Designing a Minibinder for a DUF3363 Protein

An arginine sits on a helix of the DUF3363 domain-containing protein from Asticcacaulis endophyticus, a charged residue among largely hydrophobic neighbours. Its tip can donate hydrogen bonds, while its long stem offers a surface for packing. A 64-residue minibinder was modelled against the site around it.

The target sequence was: MKSVNTSSKVFGAQVTQALRARYNWMIEEGLFQSNGDGTFSYDRNLEKQLTDREKATEGQRLSQELGKPMGRIVRYENFEGKLTGSVTLSNGDKFAVVERARDFALVPWRPVLERHIGKQVGGISRGDNVSWSFGRDRGLSR

The starting binder was: SKEIVTVSSAVELISAHLSKKSDATFQEHLKEIFPGLSQVERRKRFVEKARAVAKNHPEDLDFL

Folding the sequences together gives this model.
């Protein structure tokens, strides 16, 4: 019998306890359904469901801080606003906070935005991607 | 559409997106295992350890 790493065994028990707690929470929330045979079922959009839940919670927090409702970005429509900061979800997903006159939106982050915090930004949403533009739009001319 | 998996084969999925509304028991376990880390870092390290348990000691995950 080969010996098992003692440090690995200790973390294994703690990890197993945490997994059990998380699994039970998922069951209680209706995100998982036990099949009774050592398996469970979930909808293939689970990660989107969880991400949407967390994004909504952050949006409610920001709405209270800013005194503005959270709005949405219409796909394929130009948007403009002030880039006032960012929020990062527990899975590492990061969103730009774009404040508009009467609302704000959480838009997927890109590294280029770091140098535009505090400034007016614009873009066009294409679902998961945004085509960002900065400064004056000289393409439209006067 | 519905997916069917075992606990040992889906440890990353089970750990995904540590919601602020996660039950306190799970959050306490993570804080004990990885003290002083951000929520993002705790999840990342937890998934790595959970994958190692699933690979090396899958019998520990037969609690269903």
């Amino acid at each position: 019998m080969k010996s098992v790493n003692t440090s690995s065994k200790v973390f294994g028990a703690q990890v197993t306890q945490a997994l059990r707690a998380r699994y039970n929470w998922m069951i209680e929330e209706g995100l998982f359904q036990s099949n009774g045979d050592g398996t469970f079922s979930y909808d293939r959009n689970l990660e989107k469901q969880l991400t949407d839940r967390e994004k909504a919670t952050e949006g409610q927090r920001l709405s209270q801080e800013l005194g503005k409702p959270m709005g949405r970005i219409v796909r394929y429509e130009n948007f403009e606003g002030k880039l006032t900061g960012s929020v990062t979800l527990s899975n590492g997903d990061k969103f730009a906070v774009v404040e508009r006159a009467r609302d704000f939106a959480l838009v997927p982050w890109r590294p280029v935005l770091e140098r535009h915090i505090g400034k007016q930004v614009g873009g066009i949403s294409r679902g998961d991607n945004v085509s960002w533009s900065f400064g004056r739009d000289r393409g439209l001319s006067r | 559409s519905k997916e069917i998996v075992t606990v040992s084969s889906a440890v990353e999925l089970i750990s995904a997106h540590l919601s602020k509304k996660s039950d306190a028991t799970f959050q306490e376990h993570l804080k004990e295992i990885f003290p002083g880390l951000s929520q993002v870092e705790r999840r990342k390290r937890f998934v790595e350890k959970a994958r190692a348990v699933a690979k090396n000691h899958p019998e520990d995950l037969d609690f269903l």

Nothing was measured experimentally; all structures and binding effects were predicted by computation.

At the start, the arginine, target Arg22, hydrogen-bonded to the binder backbone near the end of the binder's first helix. A short binder strand paired with target Phe40 and Tyr42, and the binder's other two helices covered target Phe11, Val15, Ala18 and Leu19. A script made each mutant by swapping residues in the best binder so far, the incumbent.

Ser1Ala/Glu3Arg/Lys21Gln left predicted binding essentially unchanged. Binder positions 1 and 3 kept their main-chain hydrogen bonds to target Arg44 and Tyr42, which may explain why a charge reversal was tolerated. Binder Gln21 added a hydrogen bond to target Arg22, but some packing was lost elsewhere. The starting design remained the incumbent.

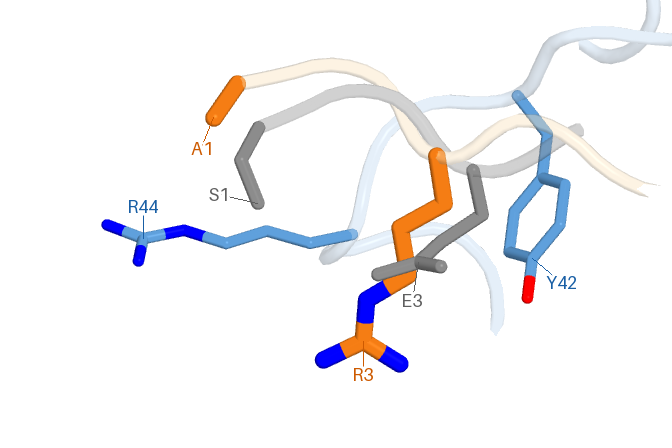
Glu3Arg and Ser1Ala are shown with old side chains in gray, new ones in orange, and target Tyr42 and Arg44 in blue. Each close-up shows one of several predicted models, with close polar atoms joined by dashes; the text goes by what most predictions agree on, which may be fewer bonds.

Ala10Leu/Ile14Tyr reduced predicted binding and was discarded. Binder Leu10 reached target Phe32 as well as Phe40, but Tyr14 lacked the isoleucine's contact with target Phe40 and its backbone hydrogen bond to Arg22. Two larger side chains on one helix face may have been more than this surface could accommodate.

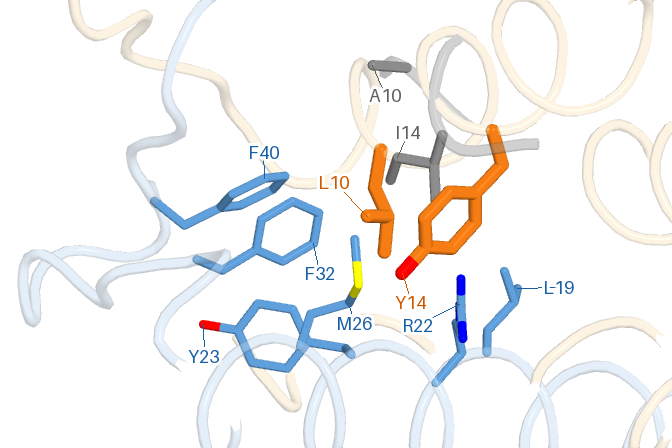
Ile14Tyr and Ala10Leu are shown near target Leu19, Arg22, Phe32 and Phe40, with the old binder overlaid on the new pose.

Phe26Ile/Phe46Lys brought a large predicted loss, and the mutant could not be placed reliably. In the incumbent, Phe26 lay against target Ala18 and Arg22, and Phe46 covered target Val15, Ala18 and Leu19. Putting a charge on that nonpolar patch was a plausible cause, although the swaps were not separated.

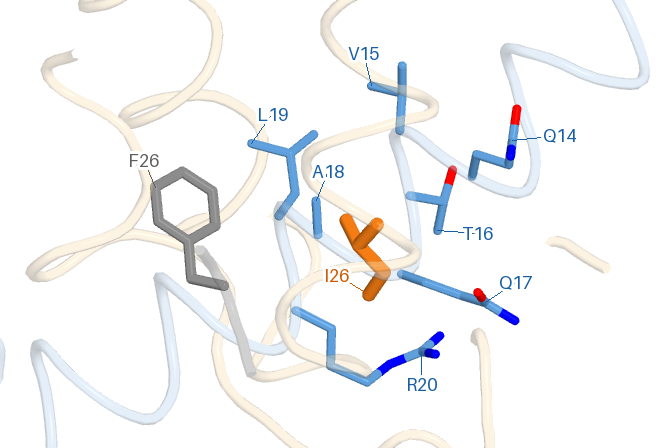
Phe26Ile is overlaid on the earlier pose, beside target residues Gln14 through Arg20.

With Thr6Gln/Lys21Arg/Phe63Thr, predicted binding held about level, and the incumbent stayed. Whereas binder Lys21 had only grazed the target, Arg21 formed salt bridges with target Glu47 and Glu54. Binder position 63 traded packing against target Leu19 and Arg20 for a hydrogen bond to Arg20, position 6 stayed peripheral, and the binder shifted. The gains and losses may have cancelled.

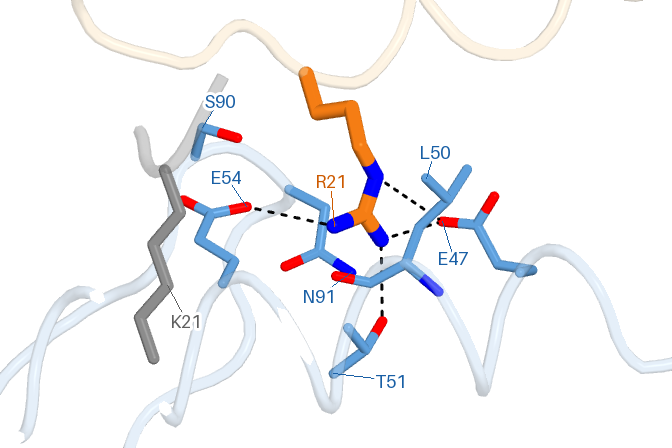
Lys21Arg is shown with target Glu47, Leu50, Thr51 and Glu54, the old binder superimposed on the new pose.

His17Met/Asp23Ala/Ile33Met gave a predicted loss and was dropped. The original side chains had touched three parts of the target: His17 around Leu50, Asp23 at Trp25, and Ile33 around Phe11. Without a dependable model of the complex, the loss could not be traced to any one swap.

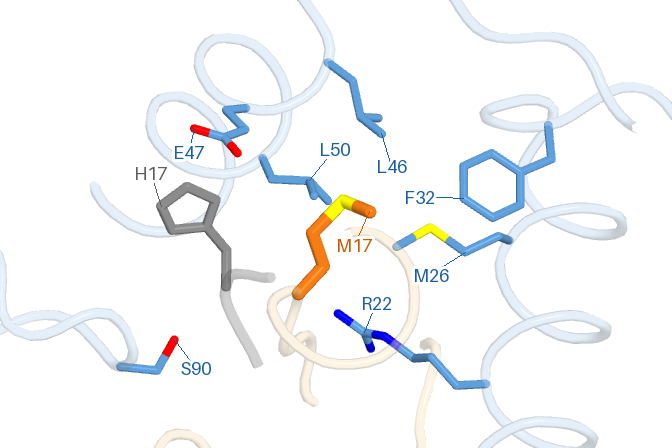
His17Met is placed on the earlier pose near target Arg22, Leu46, Glu47 and Leu50.

Ser19Asn/Phe26Ala made little difference to predicted binding and was not kept. Binder Ala26 gave up the ring's contacts with target Ala18 and Arg22, while Asn19 gained a backbone hydrogen bond with target Ser90. Either the ring was dispensable or the new loop contacts compensated for it.

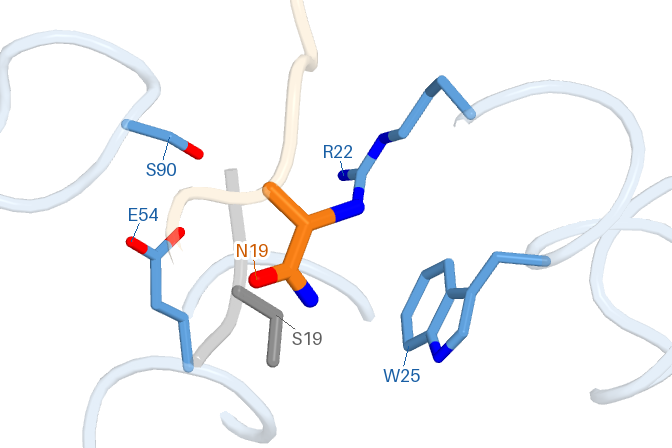
Ser19Asn appears with target Arg22, Trp25, Glu54 and Ser90.

Glu3Lys/Asp23Glu reduced predicted binding and yielded no trustworthy placement. The incumbent's Glu3 lay against target Tyr42 and Arg44, and its Asp23 against target Trp25. Lysine might have been repelled by Arg44, but arginine had been tolerated at the same binder position, so charge alone was a poor explanation.

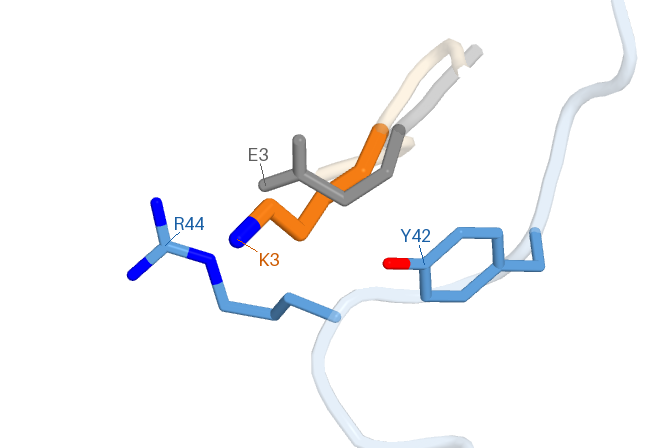
Glu3Lys is shown beside target Tyr42 and Arg44.

After Ile14Val/Asp23Asn, predicted binding was about the same, and neither swap was retained. Binder Val14 kept the backbone hydrogen bond to target Arg22 and the contact with Phe32, while its other packing moved to target Tyr23 and Met26. Binder Asn23 still touched target Trp25 and also met Arg22. These conservative swaps apparently preserved enough of the fit.

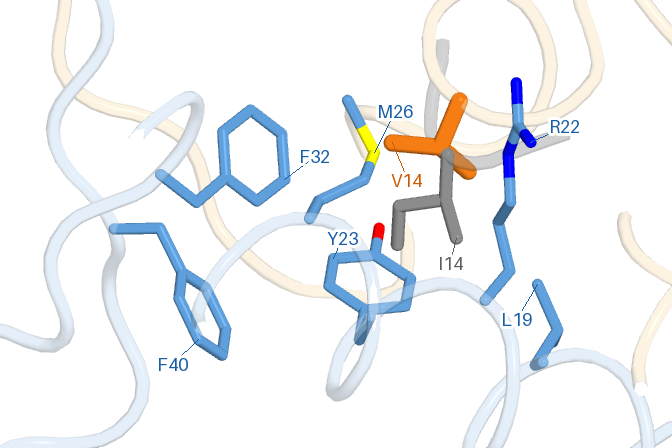
Ile14Val is shown among target Leu19, Arg22, Tyr23, Met26, Phe32 and Phe40.

Glu3Ala/Ser15Lys/Ala50Val produced a predicted loss, with the binder's position uncertain. In the incumbent, Glu3 packed along the target strand, Ser15 lay at the fringe of target Leu19 and Arg22, and Ala50 touched that same leucine. Lost packing, repulsion from the arginine and crowding by valine were all possible causes.

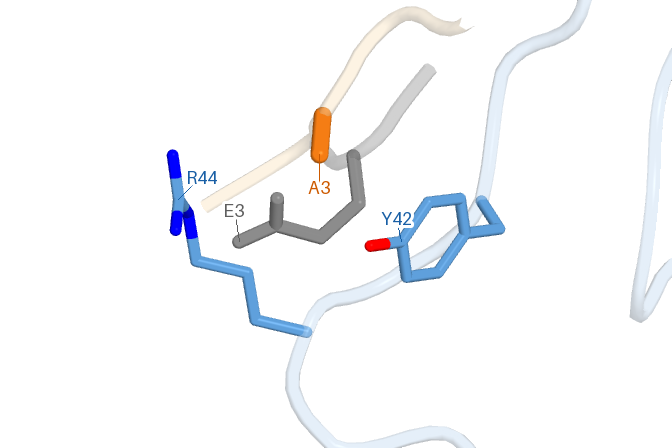
Glu3Ala appears next to target Tyr42 and Arg44.

Ser1Asp/Phe26Tyr left predicted binding effectively unchanged. Binder Asp1 preserved the main-chain bond to target Arg44, and Tyr26 covered target Ala18 and Arg22 as phenylalanine had, consistent with their similar rings. The starting design was still the incumbent.

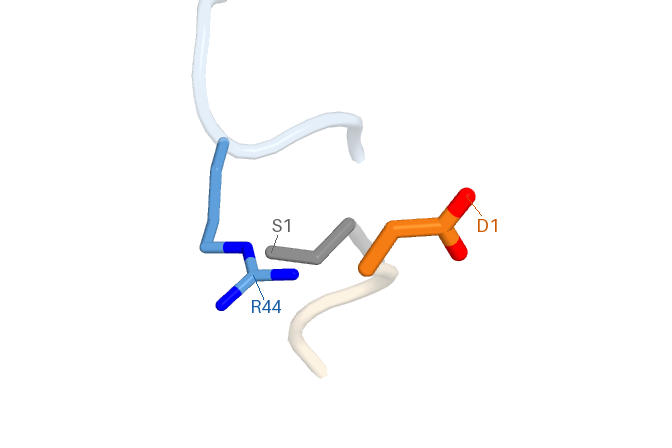
Ser1Asp is shown with target Arg44.

Lys20Val/Ile33Met improved predicted binding and became the incumbent. Binder Lys20 had been close to the like charge of target Arg61. Valine removed that pairing and made backbone hydrogen bonds with target Glu54 and Ser90, while neighbouring loop residues gained contacts with target Leu50 and Glu54. Binder Met33 kept isoleucine's partners, target Phe11, Gln14 and Val15. Relief of repulsion may have let the loop settle, though neither swap was tested alone.

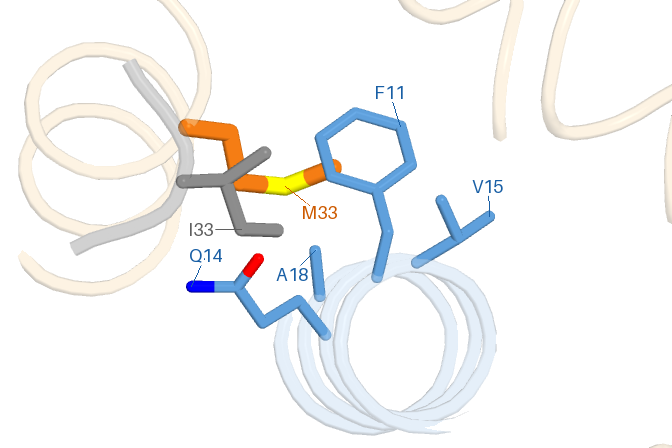
Ile33Met is shown against target Phe11, Gln14, Val15 and Ala18.

Phe26Tyr/Asp60His reduced predicted binding relative to this new incumbent. Binder Tyr26 again covered target Ala18 and Arg22, and position 60 remained marginal, near target Thr16. Farther away, binder Ser19 and Val20 lost contacts with target Glu54. The loop's rearrangement may have mattered, but contacts at the swapped positions did not explain the loss.

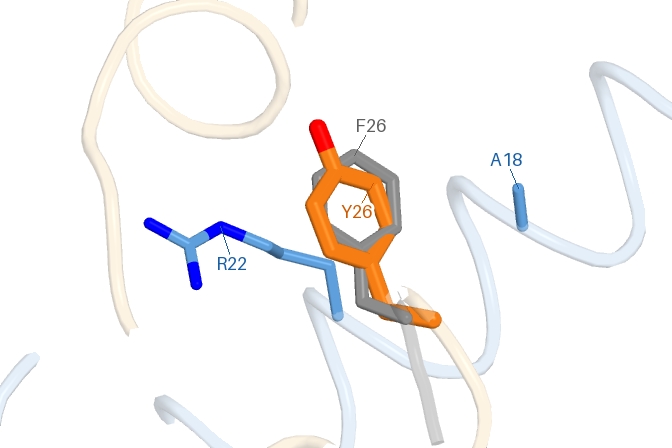
Phe26Tyr appears with target Ala18 and Arg22.

Ser1Gln/Lys49Ala gave a predicted gain, and both swaps were carried forward. Binder Gln1 added packing against target Arg44 to the existing main-chain bond. Binder Ala49 touched target Phe11 and Val15, as lysine had, but brought no charge to those hydrophobic side chains. Either change could have helped.

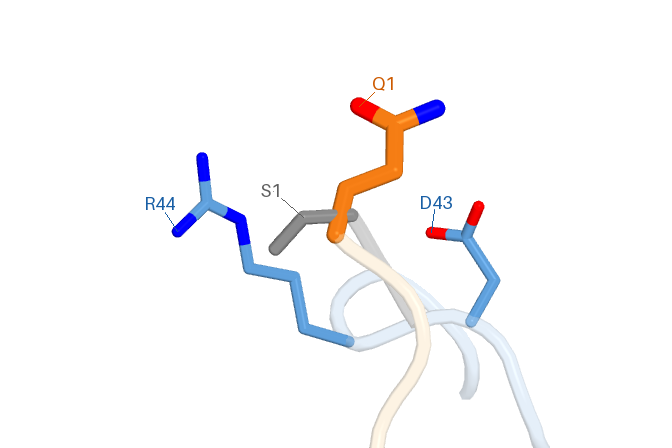
Ser1Gln is shown beside target Asp43 and Arg44.

With His17Met/Leu18Pro/Ser22Glu, predicted binding was improved, and this mutant took over as incumbent. Binder Met17 retained histidine's contacts and added target Leu46. Binder position 18 moved from target Ser90 and Asn91 to Leu50 and Thr51, and both it and binder Ile14 gained backbone hydrogen bonds to target Arg22. Binder Glu22 kept serine's hold on target Trp25. Proline restricts backbone motion and may have helped present the loop's carbonyls to the arginine, but its contribution was not isolated.

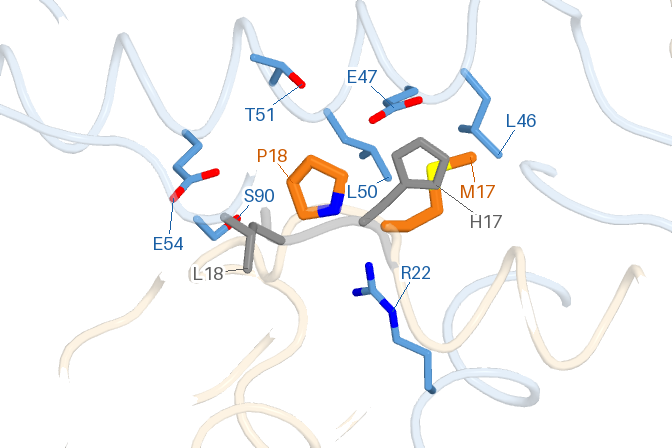
Leu18Pro and His17Met are shown near target Arg22, Leu46, Leu50 and Thr51, with the old binder overlaid on the new pose.

Val5Phe/Pro18Met/Gln39Met sharply reduced predicted binding and was rejected. Binder Phe5 extended its packing from target Tyr42 to Phe32 and Phe40. However, Met18 lost proline's contacts with target Leu50 and Thr51, binder positions 14 and 18 lost their bonds to target Arg22, and position 39 let go of target Ser90. The extra aromatic packing apparently could not repay these losses.

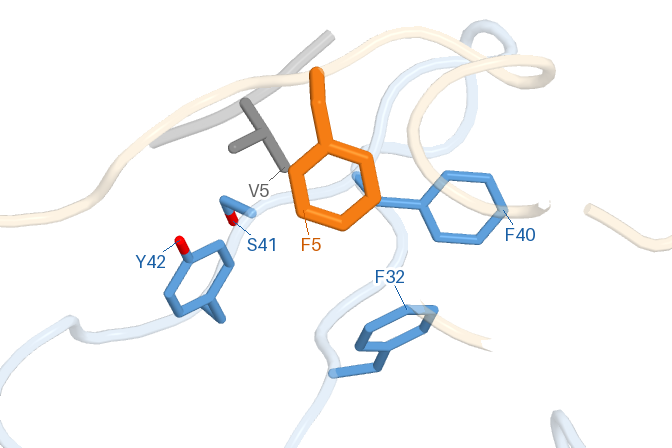
Val5Phe is shown with target Phe32, Phe40, Ser41 and Tyr42.

Ser15Asp/Met33Phe/Ala49Ile caused a large predicted loss, and no reliable complex emerged. The incumbent's Met33 and Ala49 shared target Phe11 and Val15, so adding bulk at both may have overfilled that space. Binder Asp15 would also have put a charge near target Leu19.

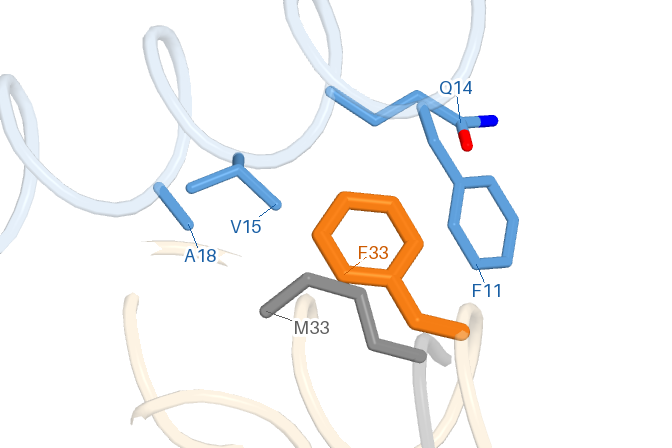
Met33Phe appears among target Phe11, Gln14, Val15 and Ala18.

For Ile14Met/Ser15Val, predicted binding was reduced, and the incumbent stood. Binder Met14 met the same target residues as isoleucine, Arg22, Tyr23, Met26 and Phe32, and position 15 still only brushed target Leu19. A hydrogen bond from binder Lys21 to target Gln60 disappeared, but the local contacts offered no clear cause.

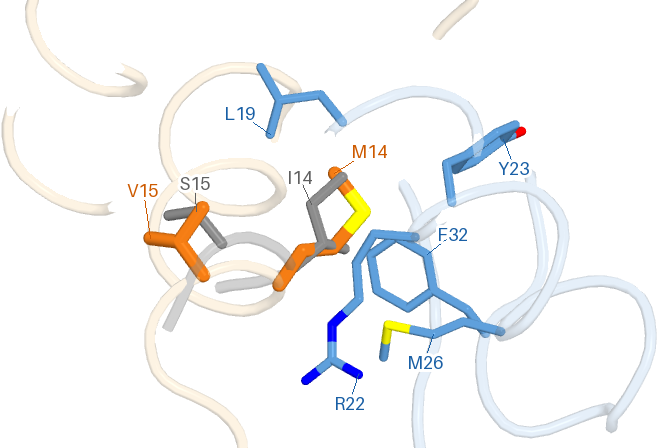
Ile14Met and Ser15Val are shown with target Leu19, Arg22, Tyr23, Met26 and Phe32.

Glu22Arg/Asp60His led to a large predicted loss. Binder position 22 kept its backbone bond with target Trp25 but stopped packing against it, and binder Val20 lost contact with target Leu50. The new positive charge may have been unwelcome near target Arg53. Binder His60 hardly reached the target, yet it had appeared in another losing mutant and could not be excluded.

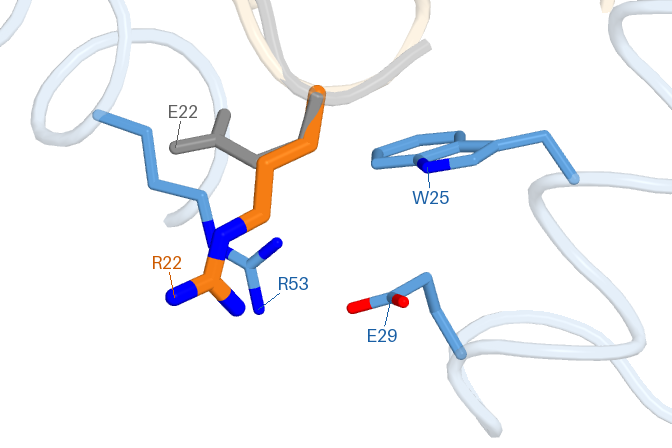
Glu22Arg is shown near target Trp25, Glu29 and Arg53.

Ile4Gln/Glu32Leu left predicted binding about unchanged and was not adopted. Binder Gln4 kept the packing against target Thr39 and added a hydrogen bond, perhaps worth little in competition with water. Binder position 32 went from slight contact with target Gln14 to no consistent contact.

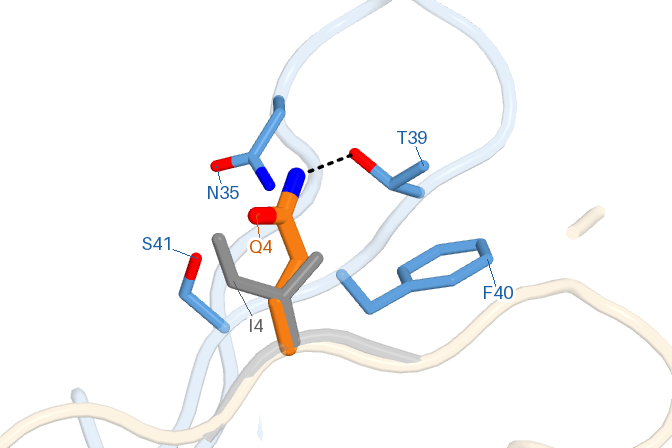
Ile4Gln appears with target Asn35, Thr39, Phe40 and Ser41.

The best design overall carried Ser1Gln/His17Met/Leu18Pro/Lys20Val/Ser22Glu/Ile33Met/Lys49Ala, and its predicted binding was greatly improved over the start, with a confidently modelled interface.

Its sequence was: QKEIVTVSSAVELISAMPSVKEDATFQEHLKEMFPGLSQVERRKRFVEAARAVAKNHPEDLDFL

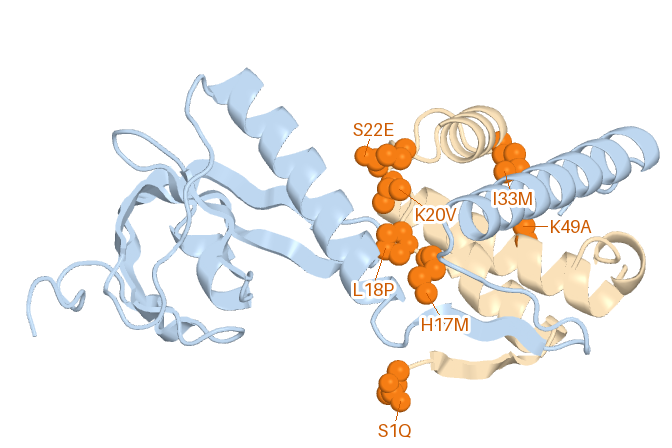
The final complex is shown with the target in pale blue, the binder in pale orange, and side chains that differ from the start as orange spheres.

The predictions favored a binder that offered target Arg22 backbone hydrogen bonds from positions 14, 17 and 18, accompanied in the best design by a salt bridge from Asp23. They favored a largely nonpolar loop, with binder Met17, Pro18 and Val20 around target Leu50, and Glu22 against target Trp25. Binder position 14 suited a branched aliphatic residue, isoleucine or valine, whereas mutants with tyrosine or methionine there fared worse. Positions 1, 3 and 5 paired with the target through the main chain, and position 1 accepted varied side chains.

Over target Phe11, Val15, Ala18 and Leu19, the predictions favored hydrophobic cover from binder Met33 and Phe46, with small alanines at 49 and 50. Because swaps always came in groups, the features to avoid remained inferences: positive charge at binder positions 20, 22 and 46, added bulk at 10, 33, 49 and 50, and replacement of Ser15 or Pro18.